The target was a DUF2521 family protein from Metabacillus, and the sequence used may represent one domain of it.

Target sequence: MNEIISLKQKRHQKELKYEKRMLRELSLAEIKTEIDTCFGGFSNIVKKPVIEDGCVDFAIESFLLGAKYSKFGYLGESMNQVNKRCQIEERQIIDEMFDYFLNFGKMNDQNISFDEIYIACEFYVHNWWKQGYLKGEKRYKLRLH

Starting antibody Fv: VH: QVQLVQSGAEVKKPGSSVKVSCKASGGNFKLFIFSWVRQAPGQGLEWMGWINDFLFRDNYAQKFQGRVIITADESSNTAYMELNSLKSEDTAVYYCAKLNLLGSGGSSFSFRGGFDIWGQGTMVTVSS VL: DIVLTQTPLSLPVSLGDQASISCRSSQSLLNSNGNTYLHWYLQKPGQSPKLLIYKVSNRFSGVPDRFSGSGSGTDFTLKISRVEAEDLGVYFCSQSQEKYTRTFGAGTKLELK

This is the structural model for those sequences.
């Protein structure tokens, strides 16, 4: 019992160290640039600080998901095959981001197509997933053993 | 600035397959939706399907479901259309066309834009 | 599937004439976002199609202002105020209101009388 708990604690600490290292690869300036690219056309949405903060959080979550699964790319799978492994998890992030925009981004602008916002969320999450995947795969390739 | 250059004309026998390429130069490939549209001699335009490789998304017109395979390769900035089980009715010029996900005005994401750039077309002749 | 019906199928003109081409849709092309997804293309002889008008009335870059589009719902019109030789060819309307699909009208051939 105690040895099993100690092993779980060691794995948890290893995961936290990995995440901290991967997050050092993220630039807040790059995230803000991508927010502008994906959501700049929804100007009344992007101006709210709560929306920008949410976008930063979704970028981090998407990046870490890509990094988490990047070992399969190192082991020889294509990026598309690896994405399919976590497709449900990624879809959940996209759906959460979309719901976030509906709840906190909903403005006086009634001309916004929800399909367009969803596509933008999809593109944004995929972008950060791919960035995390690429950085994680590179880190695996540089490790000895 | 953006150009789409397609592979050359092909003559095929019934029952065979054809694969047409469409190379993009300029622009941001990850934002492009590539569509394939064909035109039989003396006929109108017929949409076949589309792809966006960045999103891992594609869709096919029901008429072509199961016979057409549309792919893209971001590393070479090239989209492909493969049509299987060719018949004489498939004799046509095959165009690739693209739209930008940010639309013509570049303000918000949409799959519903017009096709702003077209390739030169690829004549595929299916003769028995 | 949304069907687009163009009239006329052939439009003989003299240079300098005004020309008018109709496109009717089997369903409304108005989206809940307020946009209407009807586009116009010109295919000159021996060339690929080129975008003229997007979303009913917006001229694409480089398109002369003698081209104008109008209409709403299911009825749309492309007008050319003064036909020039470079305007000859086949005009297609197209819809993108159906999610992820496209359809085209049969085309209207603008030709010299």
């Amino acid at each position: 019992m105690n040895e099993i708990i100690s092993l779980k604690q060691k794995r948890h600490q290893k995961e936290l160290k990995y995440e901290k290292r991967m997050l050092r690869e993220l630039s807040l300036a790059e995230i803000k640039t991508e927010i502008d690219t994906c959501f700049g056309g929804f100007s009344n949405i992007v101006k709210k600080p709560v929306i920008e903060d949410g976008c930063v959080d979704f970028a981090i979550e998407s990046f870490l998901l890509g990094a988490k699964y990047s070992k399969f790319g190192y082991l020889g799978e294509s990026m598309n095959q690896v994405n399919k492994r976590c497709q449900i998890e990624e879809r959940q992030i996209i759906d959460e981001m979309f719901d976030y925009f509906l709840n906190f981004g909903k403005m006086n602008d009634q001309n916004i197509s929800f399909d367009e916002i969803y596509i933008a969320c999809e593109f944004y999450v995929h972008n950060w997933w791919k960035q995390g995947y690429l950085k994680g795969e590179k880190r695996y390739k540089l490790r000895l053993h | 600035q953006v150009q789409l250059v397609q592979s050359g004309a092909e003559v095929k026998k019934p029952g065979s397959s054809v694969k047409v390429s469409c190379k993009a130069s300029g622009g941001n490939f990850k934002l492009f939706i590539f569509s394939w549209v064909r035109q039989a001699p003396g006929q109108g335009l017929e949409w076949m399907g589309w792809i966006n490789d960045f999103l891992f998304r594609d869709n096919y017109a029901q008429k072509f479901q199961g016979r057409v395979i549309i792919t893209a390769d971001e590393s070479s900035n090239t989209a492909y259309m493969e049509l299987n089980s060719l018949k004489s009715e498939d004799t046509a010029v095959y165009y690739c066309a693209k739209l930008n996900l940010l639309g013509s005005g570049g303000s918000s994401f949409s799959f519903r834009g017009g096709f702003d750039i077209w390739g030169q077309g690829t004549m595929v002749t299916v003769s028995s | 599937d949304i069907v687009l019906t163009q009239t006329p199928l052939s439009l003989p003109v003299s240079l300098g004439d005004q020309a008018s081409i109709s496109c009717r849709s089997s369903q409304s092309l108005l989206n809940s976002n307020g946009n209407t997804y009807l586009h116009w293309y010109l295919q000159k002889p021996g060339q690929s199609p080129k975008l003229l008008i997007y979303k009913v009335s917006n001229r694409f870059s480089g398109v002369p202002d003698r081209f104008s589009g109008s209409g709403s719902g299911t009825d749309f019109t492309l007008k050319i105020s003064r036909v020039e030789a470079e305007d000859l060819g086949v005009y297609f309307c197209s819809q993108s209101q159906e999610k992820y699909t496209r359809t085209f009208g049969a085309g209207t051939k603008l030709e010299l009388k």

The site was mostly helical. It included a nonpolar group, I119, A120 and F123, along with polar and charged residues such as E34, N80, E116, E122, H126, N127 and K130, and loop residues such as G41, F42 and S113. Antibody residues are marked VH or VL, and unmarked residues belong to the target. Numbering is sequential along each chain and follows no antibody scheme. All structures and binding outcomes were computational predictions, not measurements.

## Candidate 1: VH 108

Against the starting design, S to Y at VH position 108 likely tied on binding. In CDR-H3, the serine had touched F42 and hydrogen-bonded to E116. Tyrosine gave up that bond, formed another to the G41 backbone and packed against G41, F42 and I112. The gains and losses may have balanced, and the starting design remained the running best.

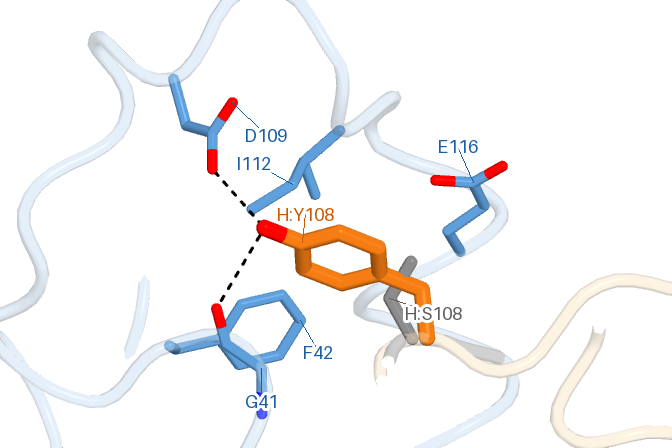
S to Y at VH 108 is shown near G41, F42, I112 and E116, with the old side chain gray, the new one orange and target residues blue. In every panel, a dashed line is a polar contact in that particular model; the description keeps to bonds found in a majority of the models.

## Candidate 2: VH 54 and 110

Following F to L at VH position 54 and S to R at VH position 110, the target was predicted to be bound worse than by the running best. VH F54, in CDR-H2, had lain against F123, H126, N127 and K130, with a backbone hydrogen bond to K130, while VH S110 had touched E116. The candidate could not be placed reliably on the target, so its contacts were unknown. Losing the broad aromatic face may have hurt, but so may the bulky arginine. Neither substitution was kept.

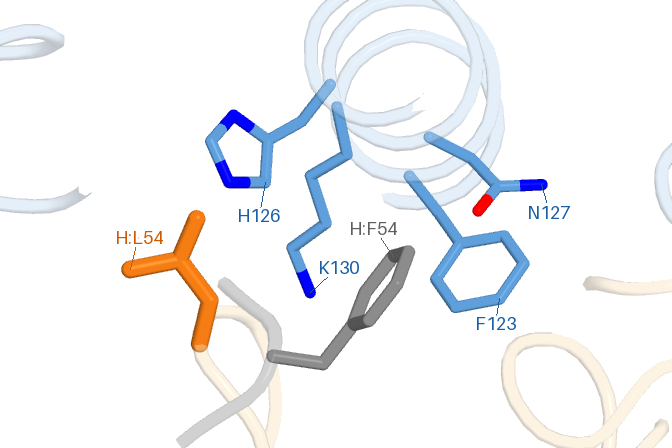
F to L at VH 54 is shown with F123, H126, N127 and K130.

## Candidate 3: VH 28 and 56

With N to D at VH position 28 and F to W at VH position 56, modelled binding moved upward relative to the running best. Neither residue at VH 28, in CDR-H1, made lasting contact with the target. In CDR-H2, tryptophan met the same residues as phenylalanine: M79, N80, N83, H126 and K130. Its larger ring plausibly covered them more fully, although a contribution from the new negative charge could not be excluded. Both substitutions were carried forward.

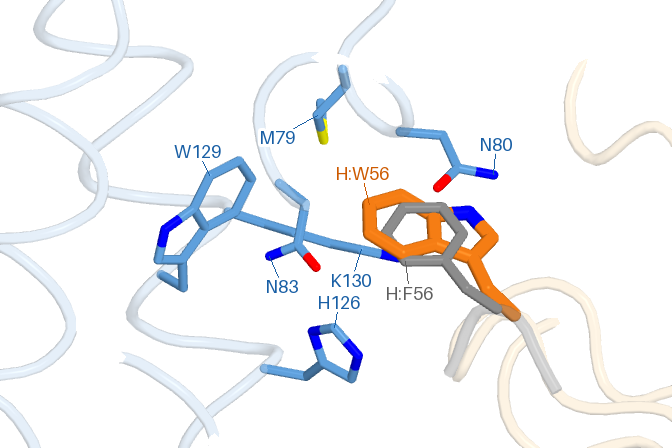
F to W at VH 56 is shown with M79, N80, N83, H126, W129 and K130.

## Candidate 4: VH 56 and 109

For W to N at VH position 56 with F to Y at VH position 109, the computed outcome was flat for binding against the running best. Asparagine only grazed N80, and tyrosine lost the phenylalanine's packing on C38, I119, A120 and F123. The antibody shifted, parting VH F54 from K130 and bringing VH R57 near the like-charged R91. However, VH L101 now reached I119 and VH L102 reached C38, which may have compensated. The running best was unchanged.

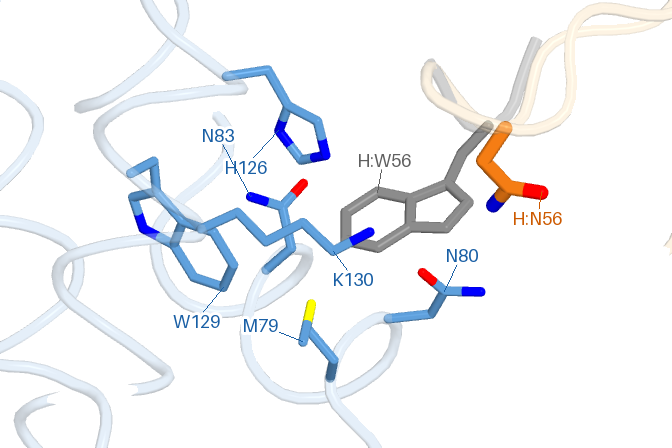
W to N at VH 56 is shown with M79, N80, N83, H126, W129 and K130.

## Candidate 5: VH 54 and 107

Against the running best, F to W at VH position 54 with S to N at VH position 107 likely lost on binding. Tryptophan retained F123, N127 and K130, including the backbone bond, but lost H126. Where serine had only brushed G41, asparagine packed against it and made a backbone-to-backbone hydrogen bond. The larger ring may have fitted the helix less well, though the pairing left the cause uncertain. Both were discarded.

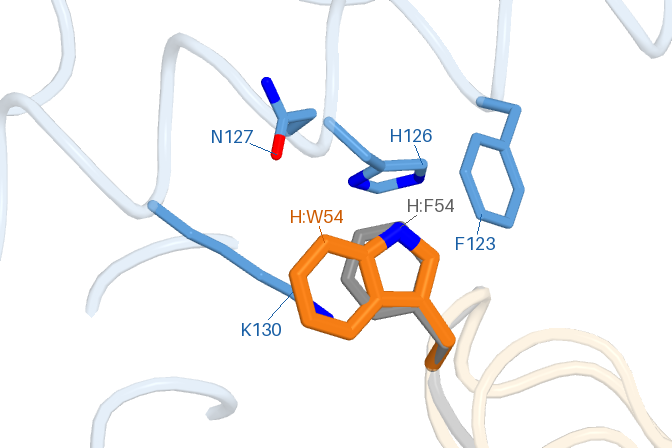
F to W at VH 54 is shown with F123, H126, N127 and K130.

## Candidate 6: VH 56 and VL 32

Following W to L at VH position 56 and S to N at VL position 32, weaker binding was expected than with the running best. Leucine kept only a faint contact with N80 from the tryptophan's broad patch. Nearby, VH F54 lost K130 and VH L55 lost H126. In CDR-L1, where serine had made no consistent contact, asparagine just reached N111, I112 and S113. This probably offered little in return for the loosened CDR-H2, and the pair was dropped.

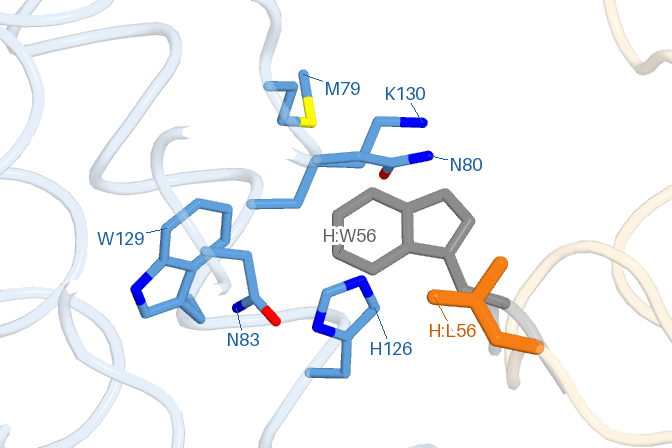
W to L at VH 56 is shown with M79, N80, N83, H126, W129 and K130.

## Candidate 7: VH 30 and 56

After K to R at VH position 30 and W to F at VH position 56, modelled binding moved neither up nor down from the running best. Arginine kept the lysine's packing on F123, and its guanidinium group, which can serve several partners at once, added a salt bridge to E34 and a hydrogen bond to N127. Phenylalanine held the tryptophan's contacts except K130. A gain in CDR-H1 may thus have offset a loss in CDR-H2. Neither was adopted here.

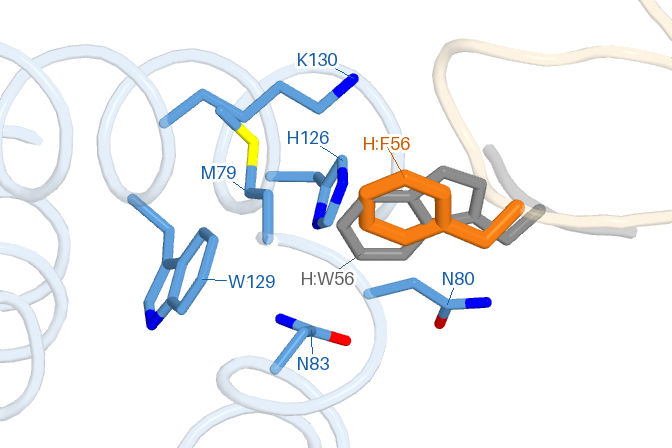
W to F at VH 56 is shown with M79, N80, N83, H126, W129 and K130.

## Candidate 8: VH 31

L to W at VH position 31 gave a computed outcome that was about level with the running best. Tryptophan preserved the leucine's packing on F123 and extended to T37. This part of the interface apparently had room for a larger side chain without rewarding it, and leucine stayed.

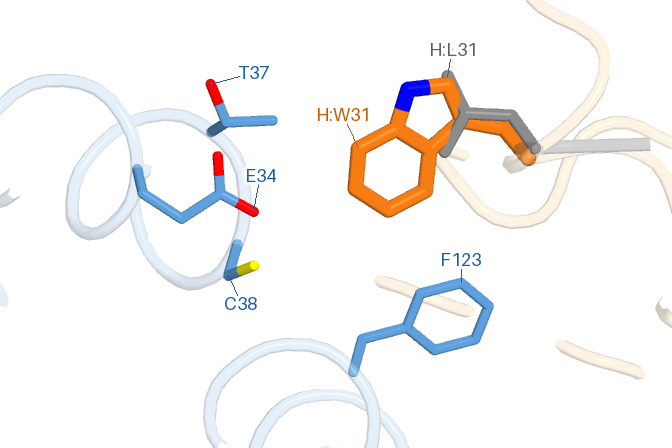
L to W at VH 31 is shown with E34, T37, C38 and F123.

## Candidate 9: VH 55

Against the running best, L to V at VH position 55 likely lost on binding by a wide margin. Leucine had rested against E122, F123 and H126, and the valine candidate yielded no dependable binding pose. Valine is shorter and branches next to the backbone, so it may have fallen short of the helix or distorted CDR-H2. Leucine was retained.

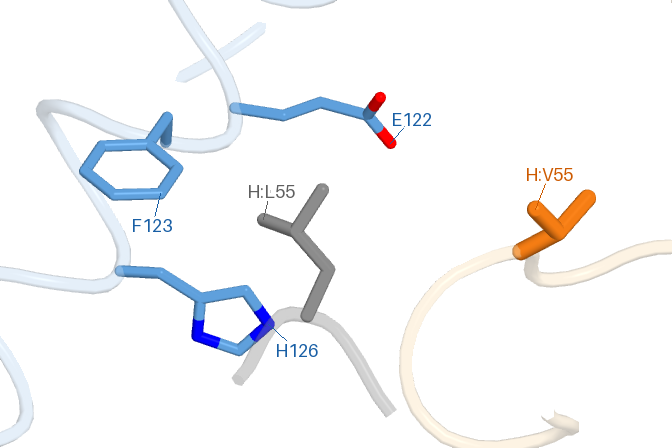
L to V at VH 55 is shown with E122, F123 and H126, the variant laid onto the earlier design's pose.

## Candidate 10: VH 110

Following S to F at VH position 110, the target was predicted to be bound far better than by the running best. Serine had touched E116, whereas phenylalanine packed on I119. The antibody also resettled, bringing VH L101 onto I119 and VH L102 onto I119 and A120. VH S108 lost F42 and its hydrogen bond to E116, and VH L55 lost F123. Fuller burial of the nonpolar helix face probably outweighed those losses. This candidate became the running best.

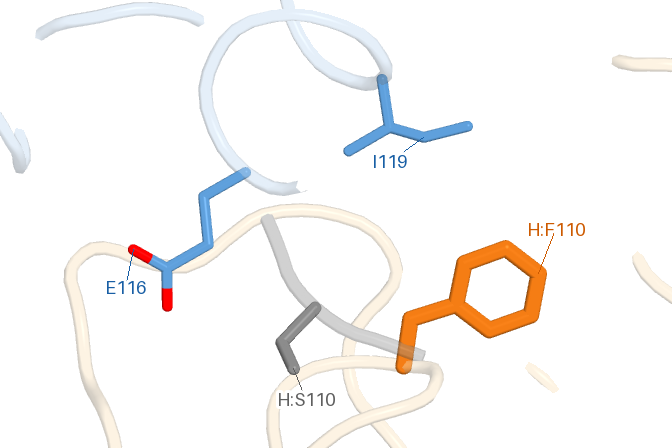
S to F at VH 110 is shown with E116 and I119.

## Candidate 11: VH 103 and VL 37

With G to L at VH position 103 and Y to L at VL position 37, modelled binding fell far below the running best. Glycine had skimmed F42 and E116, and leucine packed on F42. VH F111 gained I119, but VH L102 lost it. VL 37 had no stable target contact before or after. These small changes did not explain so large a drop, though CDR-H3 may have needed the glycine's flexibility or support from the tyrosine. Both substitutions were rejected.

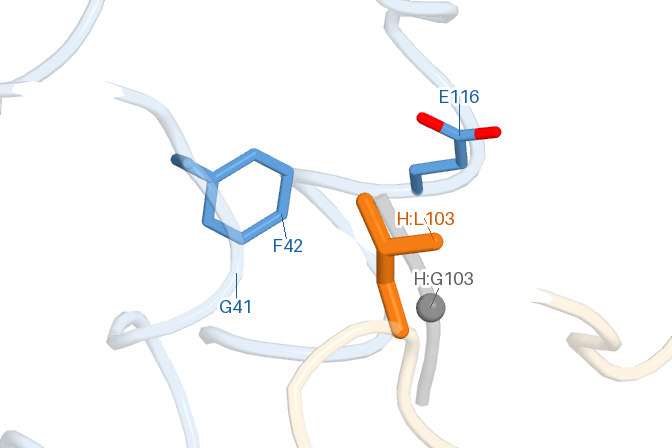
G to L at VH 103 is shown with G41, F42 and E116.

## Candidate 12: VH 107

For S to G at VH position 107, the computed outcome was negative for binding against the running best. Serine had made no persistent contact in this design. Glycine lightly touched E116, and VL N33 gained a hydrogen bond to S113. The contacts did not account for the decline, but a more flexible loop can cost more to order on binding. Serine stayed.

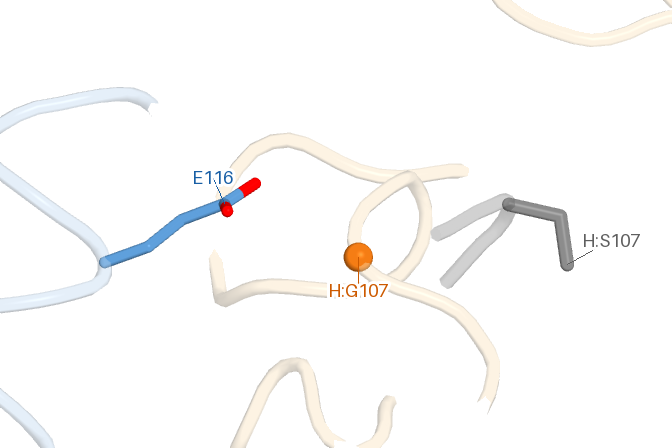
S to G at VH 107 is shown with E116, the old binder laid onto the new pose.

## Candidate 13: VH 56 and 105

Against the running best, W to L at VH position 56 with G to N at VH position 105 likely lost heavily on binding. Leucine again kept only N80, and VH F54 again let go of K130. The glycine's backbone hydrogen bond to E116 gave way to marginal asparagine contacts with G40, G41 and S43. VH K30 gained a hydrogen bond to N127, and VH L55 gained packing on I119 and E122, but these apparently could not make up for disturbing both loops. The pair was set aside.

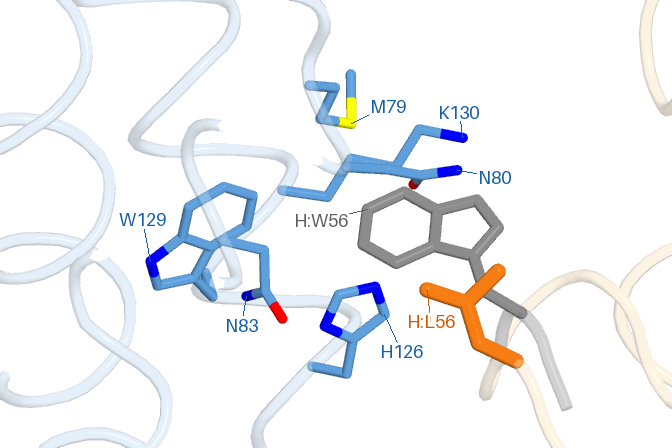
W to L at VH 56 is shown with M79, N80, N83, H126, W129 and K130.

## Candidate 14: VH 30 and 101

Following K to R at VH position 30 and L to I at VH position 101, the target was expected to be bound better than by the running best. Arginine again added the E34 salt bridge and N127 hydrogen bond while staying on F123. Isoleucine kept the leucine's contacts with I119 and F123. VH L31 also reached T37, and VH L55 regained F123. The arginine's bonds were a plausible cause, but the isoleucine's shape may also have improved the fit. Both were carried forward.

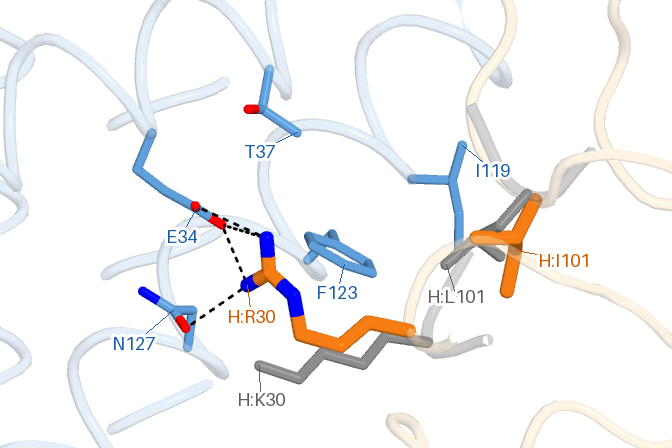
K to R at VH 30 and L to I at VH 101 are shown with E34, T37, I119, F123 and N127.

## The final design

Candidate 14 was the overall best, with a confidently modelled interface and predicted binding far better than at the start. It carried N to D at position 28, K to R at 30, F to W at 56, L to I at 101 and S to F at 110, all in VH.

Final sequence: VH: QVQLVQSGAEVKKPGSSVKVSCKASGGDFRLFIFSWVRQAPGQGLEWMGWINDFLWRDNYAQKFQGRVIITADESSNTAYMELNSLKSEDTAVYYCAKLNILGSGGSSFFFRGGFDIWGQGTMVTVSS VL: DIVLTQTPLSLPVSLGDQASISCRSSQSLLNSNGNTYLHWYLQKPGQSPKLLIYKVSNRFSGVPDRFSGSGSGTDFTLKISRVEAEDLGVYFCSQSQEKYTRTFGAGTKLELK

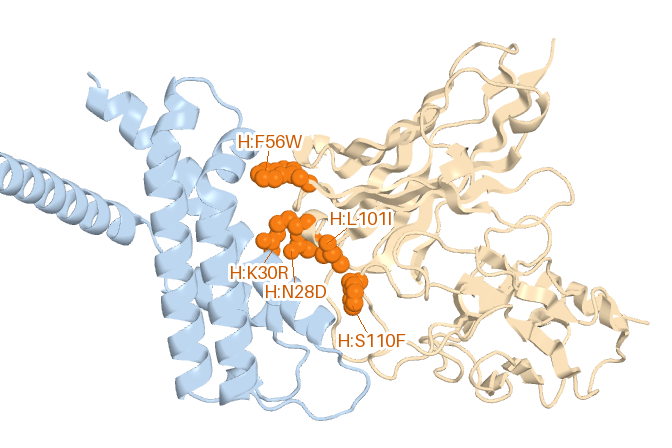
The whole final complex is shown with the target pale blue, the binder pale orange and the side chains that differ from the start as orange spheres.

## What the target wanted

The predictions favored nonpolar cover for I119, A120 and F123, supplied by VH L31, I101 and L102. Phenylalanine at VH 110 gave the clearest gain from a lone substitution. It lay against E116 in the final model, so it may have worked partly by repositioning CDR-H3. In CDR-H2, the favored arrangement was phenylalanine at VH 54 and leucine at VH 55 along the F123 and H126 face, with tryptophan at VH 56 reaching M79, N80, N83 and K130. Around this core, arginines at VH 30 and VH 57 paired with E34 and E122, although the latter also sat near R91.

The predictions argued most directly against valine at VH 55 and glycine at VH 107. Candidates that replaced VH F54, put leucine at VH 56, or replaced the glycine at VH 103 or 105 also fared worse, though each carried a second substitution. Extra bulk at VH 31 or 108 brought new contacts but no predicted gain.